# Designing a nanobody against an acyl carrier protein

The target was an acyl carrier protein from Actinomycetota, and the binder was a nanobody (VHH).

Target sequence: MRKKGELVSDHTYEDRLAIREALQQFGRLNRPVAQLSDDSDLFAVGFTSHATVNVMLAIEDALDIEFPDELLNRSTFASIDSLAGAVQLSRGQL

Starting nanobody: EVQLVESGGGLVQPGGSLRLSCTTSTSLFRLAFMGWYRQAPGKQRELVASILITGWTDYADSMKGRFTISRDNARNTVFLEMNNLTTEDTAVYYCNAIRVIGRGRALDYWGQGTQVTVSS

Folding the sequences together gives this model.
Amino acid sequence: MRKKGELVSDHTYEDRLAIREALQQFGRLNRPVAQLSDDSDLFAVGFTSHATVNVMLAIEDALDIEFPDELLNRSTFASIDSLAGAVQLSRGQL
Amino acid sequence: EVQLVESGGGLVQPGGSLRLSCTTSTSLFRLAFMGWYRQAPGKQRELVASILITGWTDYADSMKGRFTISRDNARNTVFLEMNNLTTEDTAVYYCNAIRVIGRGRALDYWGQGTQVTVSS
């Protein structure tokens, strides 16, 4: 299989793993992250606005990315899915 | 380097109100998080209220309905309005700010604190 100057990788898996690890370590959720689906409402299980900063920092460190400050809003942190979208925006944009 | 200066503390009777101010040496748009913490003698420092750069606010459960965090971007100032104060609210109140500098790194700034004493 030939490489064409574009890396072939499963960012979806790597991104979601890093997100789940950050939530487990810093999210202060009221249940294990392993029990959550990617579309689970994180605020329904105890996620707070203060914890979102710590989770964001952990994701940035794990994935070597920089979140735009504008993504520090409630919709970004509502689920693992929305966090994964924010990660893609932070690394894959133009 | 960011400097934080708290003001507005003092002595107040139970049931009274105070407004704390925290003025920063930089634009509030450069600070991802601003928060108020308090520490009573012999107790751990605890988060009271926070406001994120996007305007998203949050409060510790015991402060909901009594305390309001807000900001004045033109004056680089964050406020904590405290109402219906009790002796349990006696503490040193600290302003805190976090500047995110990317790749999982952040700079953490603290003011020197302002004393709030609730006593009859």

The site was mostly helical, running from target Phe47 to Ser75. It included hydrophobic Val53, Leu57 and Leu72, acidic Glu60, Asp64 and Asp69, and basic Arg74. Numbering is sequential along each chain, without an antibody scheme.

All structures and effects here came from a prediction model, so real binding may differ. Each design was compared with the parent sequence, meaning the best one up to that point.

## 1. T57I, R103E and G104N

In the binder's CDR3, Arg103 formed a salt bridge with target Asp64 and a backbone hydrogen bond with Ile65, while the Gly104 backbone bonded to Glu60. CDR2's Thr57 had no steady contact.

With these mutations, the binder was predicted to bind less tightly. No reliable pose emerged. Putting glutamate beside an acidic patch was a plausible cause, though the three effects could not be separated.

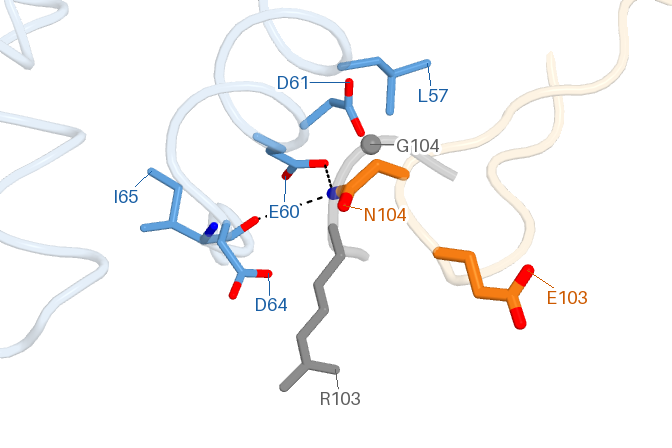
G104N and R103E near target Glu60, Asp64 and Ile65, with old side chains gray, new ones orange and target residues blue. These views use one predicted model apiece and draw its polar contacts as dashes; the text counts only contacts that most of the models share.

## 2. W56F

Binder Trp56, in CDR2, lay against target Phe43, Ser49, Thr52, Asn73 and Arg74. Once it became phenylalanine, the modelled grip loosened greatly. The binder could not be placed confidently; perhaps the smaller ring covered less surface while offering no polar bond in return.

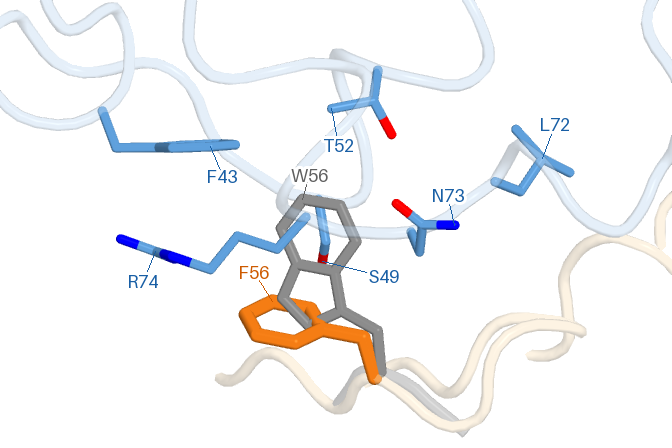
W56F laid onto the parent's pose, near target Phe43, Asn73 and Arg74.

## 3. S50T

CDR2's Ser50 only grazed target Ser49. With S50T in place, predicted binding was weaker than for the parent sequence. The pose was uncertain, and so slight a contact did little to explain the loss.

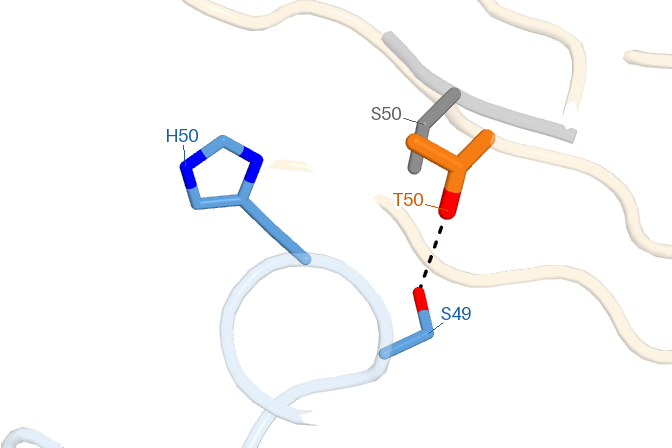
S50T beside target Ser49 and His50.

## 4. L52Y, T54A and G104Q

Binder Leu52 rested on target Leu72. Thr54 touched Glu70, Leu72 and Asn73 and hydrogen-bonded to the Leu72 backbone, while Gly104 bonded to Glu60.

This variant probably bound far worse, according to the model, and had no dependable pose. Alanine lacks threonine's hydroxyl, and the other two mutations added bulk, so any of them could have contributed.

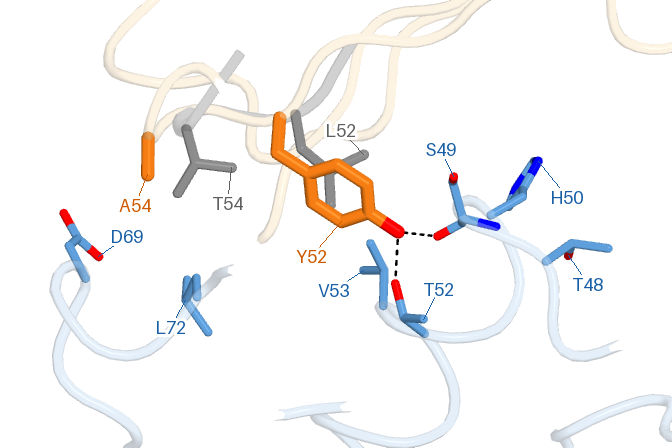
L52Y and T54A near target Val53, Asp69 and Leu72.

## 5. T54N

This mutation changed only binder Thr54, the partner of the target's Leu72 backbone. With asparagine there, the binder appeared in the model to bind much less tightly. No clear pose remained. Asparagine can also hydrogen-bond, so threonine's particular reach and methyl group probably mattered.

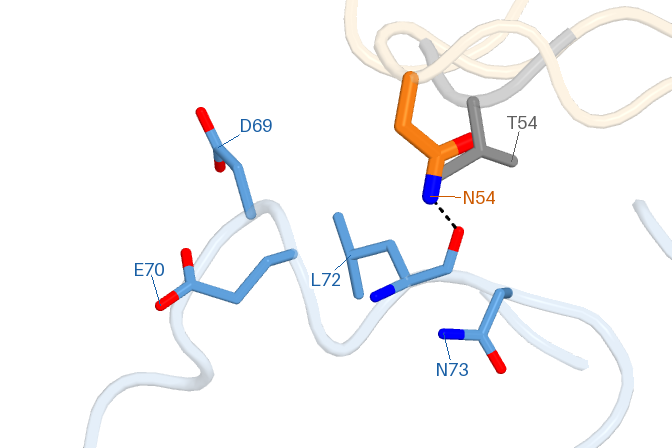
T54N near target Glu70, Leu72 and Asn73.

## 6. L52I

Binder Leu52, which touched target Leu72, became its isomer. The computed grip was sharply loosened, leaving the placement unresolved. Isoleucine is similarly hydrophobic but branches closer to the backbone, which suggested that shape mattered here.

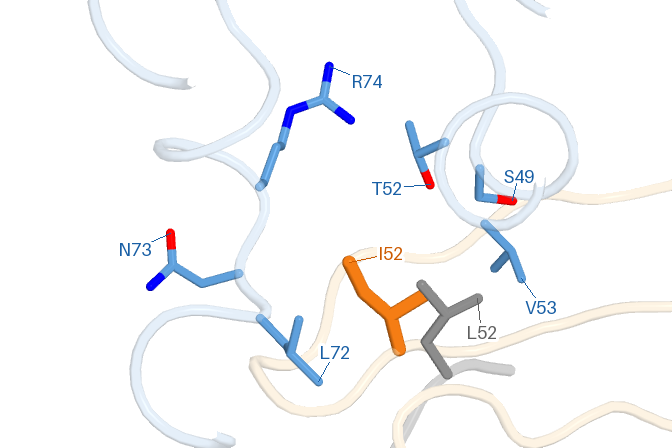
L52I near target Ser49, Leu72 and Asn73.

## 7. W56Y

Tyrosine replaced binder Trp56 on its patch around target Phe43, Asn73 and Arg74. Predicted binding was far weaker than for the parent sequence, with no trustworthy pose. Even with a hydroxyl, a single ring apparently could not reproduce tryptophan's fit.

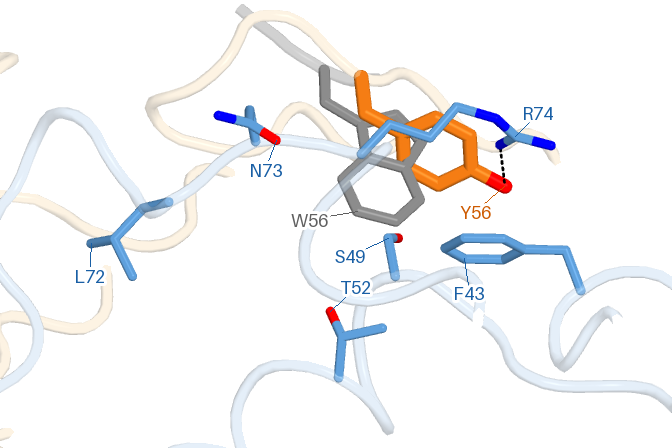
W56Y near target Phe43, Asn73 and Arg74.

## 8. F33Y

In CDR1, binder Phe33 sat against target His50 and Val53. The F33Y variant was predicted to bind far better and became the parent sequence.

Tyr33 kept both contacts and added Ser49, although binder Arg103 lost its backbone bond to Ile65. The hydroxyl probably suited this polar edge of the site, though no new hydrogen bond was seen.

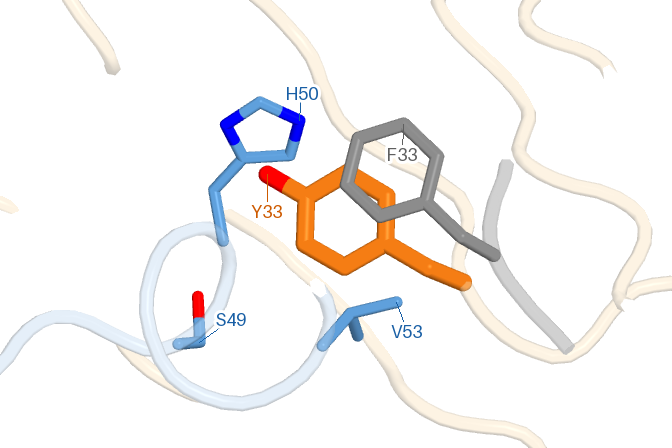
F33Y against target Ser49, His50 and Val53.

## 9. W56D, D58E and D108E

Binder Trp56 covered the patch that included target Arg74, Asp58 in CDR2 touched Ser49, and Asp108 in CDR3 had no steady partner. With all three mutated, the binder was expected to bind much more tightly, and this design became the parent sequence.

Asp56 touched Asn73 and Arg74, hydrogen-bonding to the latter's backbone. Glu58 contacted Thr48, bonded to the Ser49 backbone and formed a salt bridge with Arg74. Glu108 hydrogen-bonded to His50. Elsewhere, binder Arg30 gained a salt bridge with Asp69, Leu52 shifted from Leu72 to Asn73, Tyr33 left Val53, and Ser50 lost a bond to Ser49.

Polar pairing seemed to more than replace the tryptophan's packing, but no single mutation could be credited.

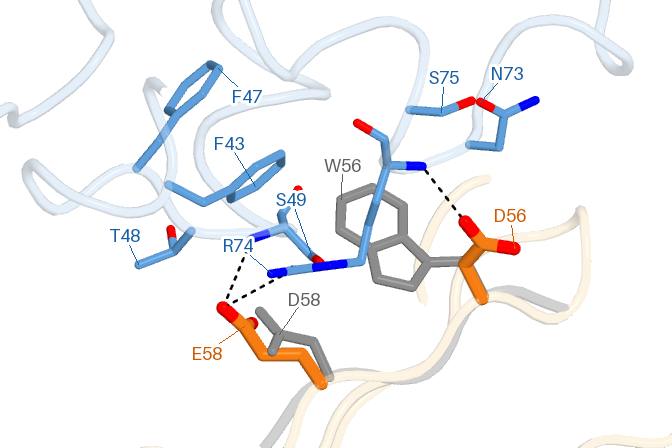
W56D and D58E near target Thr48, Ser49, Asn73 and Arg74.

## 10. A106G

Binder Ala106, in CDR3, leaned on target Leu57. Removing its methyl group tightened the modelled grip, and A106G was carried forward.

Gly106 hardly reached Leu57, while binder Arg103 gained contact with Glu66. Glycine's flexibility may have let the loop settle more comfortably.

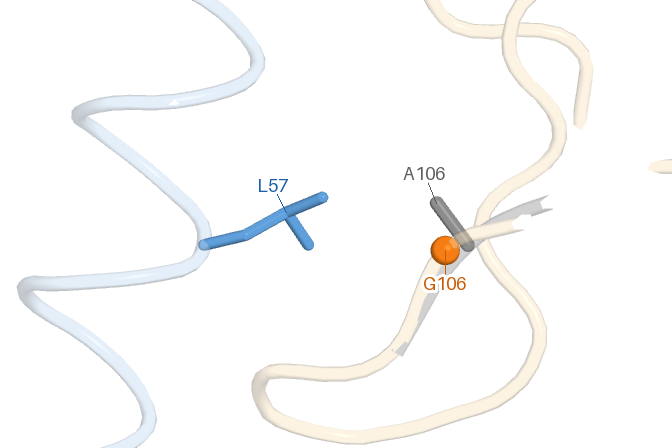
A106G beside target Leu57.

## 11. L52T

Binder Leu52 now lay against target Ser49 and Asn73. With threonine in its place, computed binding was far weaker than for the parent sequence, and the pose was unreliable. Threonine branches near the backbone as isoleucine does, again suggesting a need for leucine's shape.

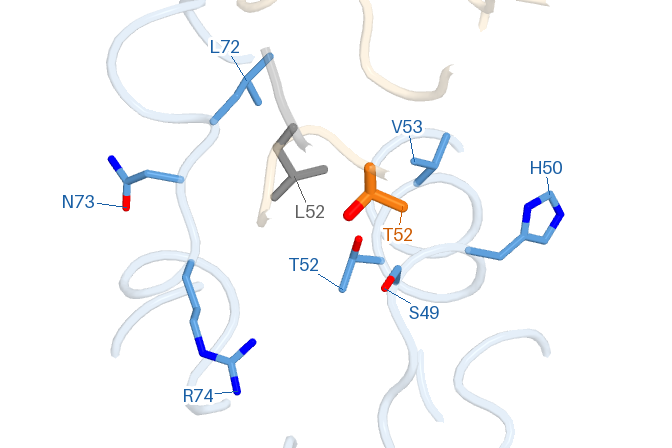
L52T near target Ser49, Leu72 and Asn73.

## 12. Y33D, E58G and G102P

Binder Tyr33 touched target Ser49 and His50, Glu58 engaged Thr48, Ser49 and Arg74, and CDR3's Gly102 brushed Glu60.

The triple variant probably bound far worse in the model, with no settled pose. Losing a ring, removing a salt bridge and stiffening CDR3 were all possible causes.

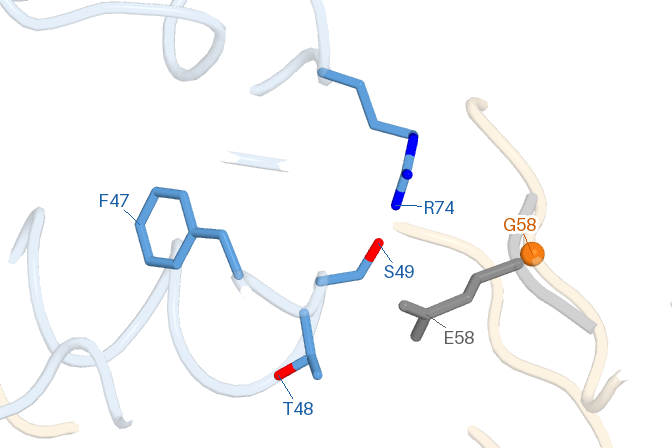
E58G laid onto the parent's pose, near target Thr48, Ser49 and Arg74.

## 13. R30G, Y33F and G104K

CDR1's Arg30 formed salt bridges with target Glu66 and Asp69 and bonded to the Phe67 backbone. Binder Tyr33 touched Ser49 and His50, and Gly104 bonded to Glu60.

With these mutations, the binder was predicted to bind much less tightly and could not be positioned reliably. Undoing the helpful F33Y plausibly contributed, but the other two could have as well.

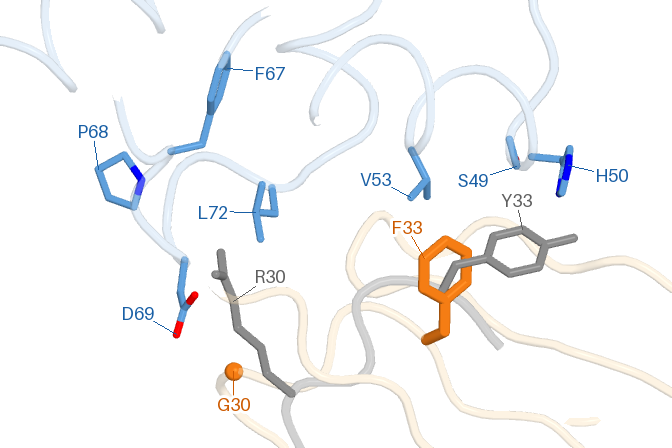
Y33F and R30G near target Ser49, His50, Phe67 and Asp69.

## 14. E58D

Binder Glu58, spanning target Thr48, Ser49 and Arg74, was shortened by one methylene. The predicted grip loosened.

Asp58 kept the Arg74 salt bridge but lost Thr48 and Ser49. Binder Arg30 also lost its bridge to Glu66, and Arg103 its contact with Ile65. Glutamate's length apparently let it serve both sets of partners at once.

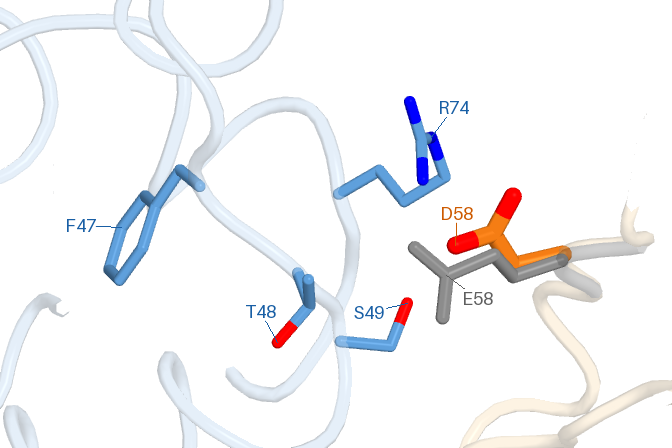
E58D near target Thr48, Ser49 and Arg74.

## 15. I53R, D56F and I98R

In CDR2, Ile53 touched target Asp69 and Leu72, and Asp56 held Asn73 and Arg74. CDR3's Ile98 rested on His50 and Val53.

With these mutations in place, expected binding was far weaker than for the parent sequence. No convincing pose emerged. Burying two arginines could have been costly, and Phe56 had already fared badly alone, but the blame could not be divided.

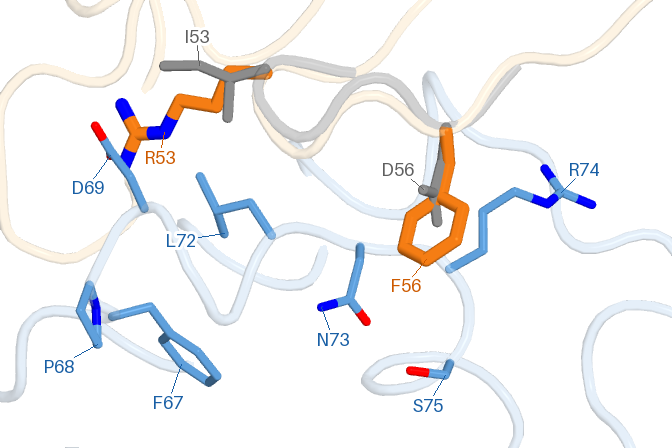
I53R and D56F laid onto the parent's pose, near target Asp69, Leu72 and Arg74.

## 16. R30Q

Glutamine replaced binder Arg30, the partner of target Glu66, Phe67 and Asp69. The variant was predicted to bind about equally well, and the parent sequence was kept.

Gln30 made no steady contact, while binder Leu52 regained Leu72. The arginine's salt bridges may have added little, as is common when water competes for charged groups.

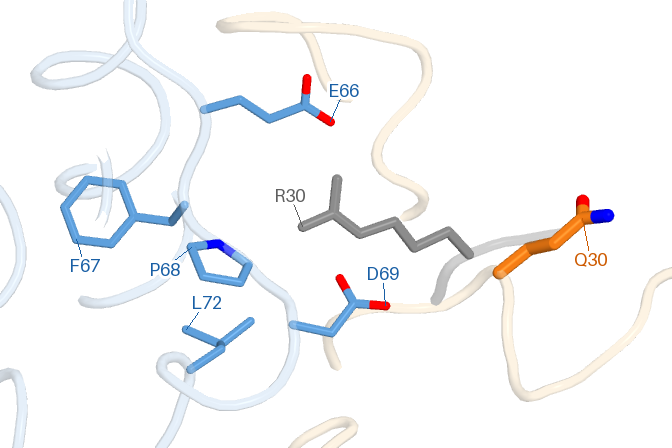
R30Q near target Glu66, Phe67 and Asp69.

## What the predictions favored

Design 10 was the best, carrying F33Y, W56D, D58E, A106G and D108E. It had a confidently modelled interface and was predicted to bind far better than the starting nanobody.

Final sequence: EVQLVESGGGLVQPGGSLRLSCTTSTSLFRLAYMGWYRQAPGKQRELVASILITGDTEYADSMKGRFTISRDNARNTVFLEMNNLTTEDTAVYYCNAIRVIGRGRGLEYWGQGTQVTVSS

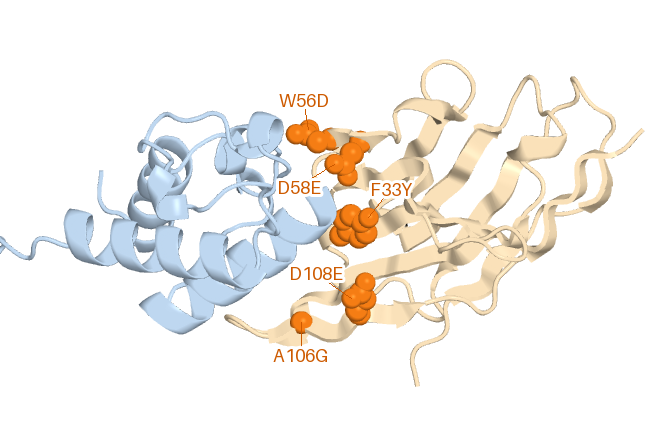
The final complex, with the target pale blue, the binder pale orange and the mutated side chains as orange spheres.

The predictions favored binder Tyr33 against target Ser49 and His50, leucine's shape at 52, and Thr54 bonded to the Leu72 backbone. Around target Arg74 they favored acidic side chains, with glutamate's reach at 58. Asp56 and Glu108, the latter facing His50, were supported only as part of a group.

Binder Ile53, Ile98 and Val100 supplied hydrophobic contact with target Leu72, Val53 and Leu57, respectively. Arg103 and the Gly104 backbone met the acidic Asp64 and Glu60, though none of these five was tested alone. Glycine was preferred to alanine at 106, while position 30 tolerated glutamine.

The mutations to avoid were isoleucine or threonine at binder position 52, asparagine at 54, phenylalanine or tyrosine at 56, threonine at 50 and aspartate at 58. Each looked modest on paper, yet each weakened predicted binding.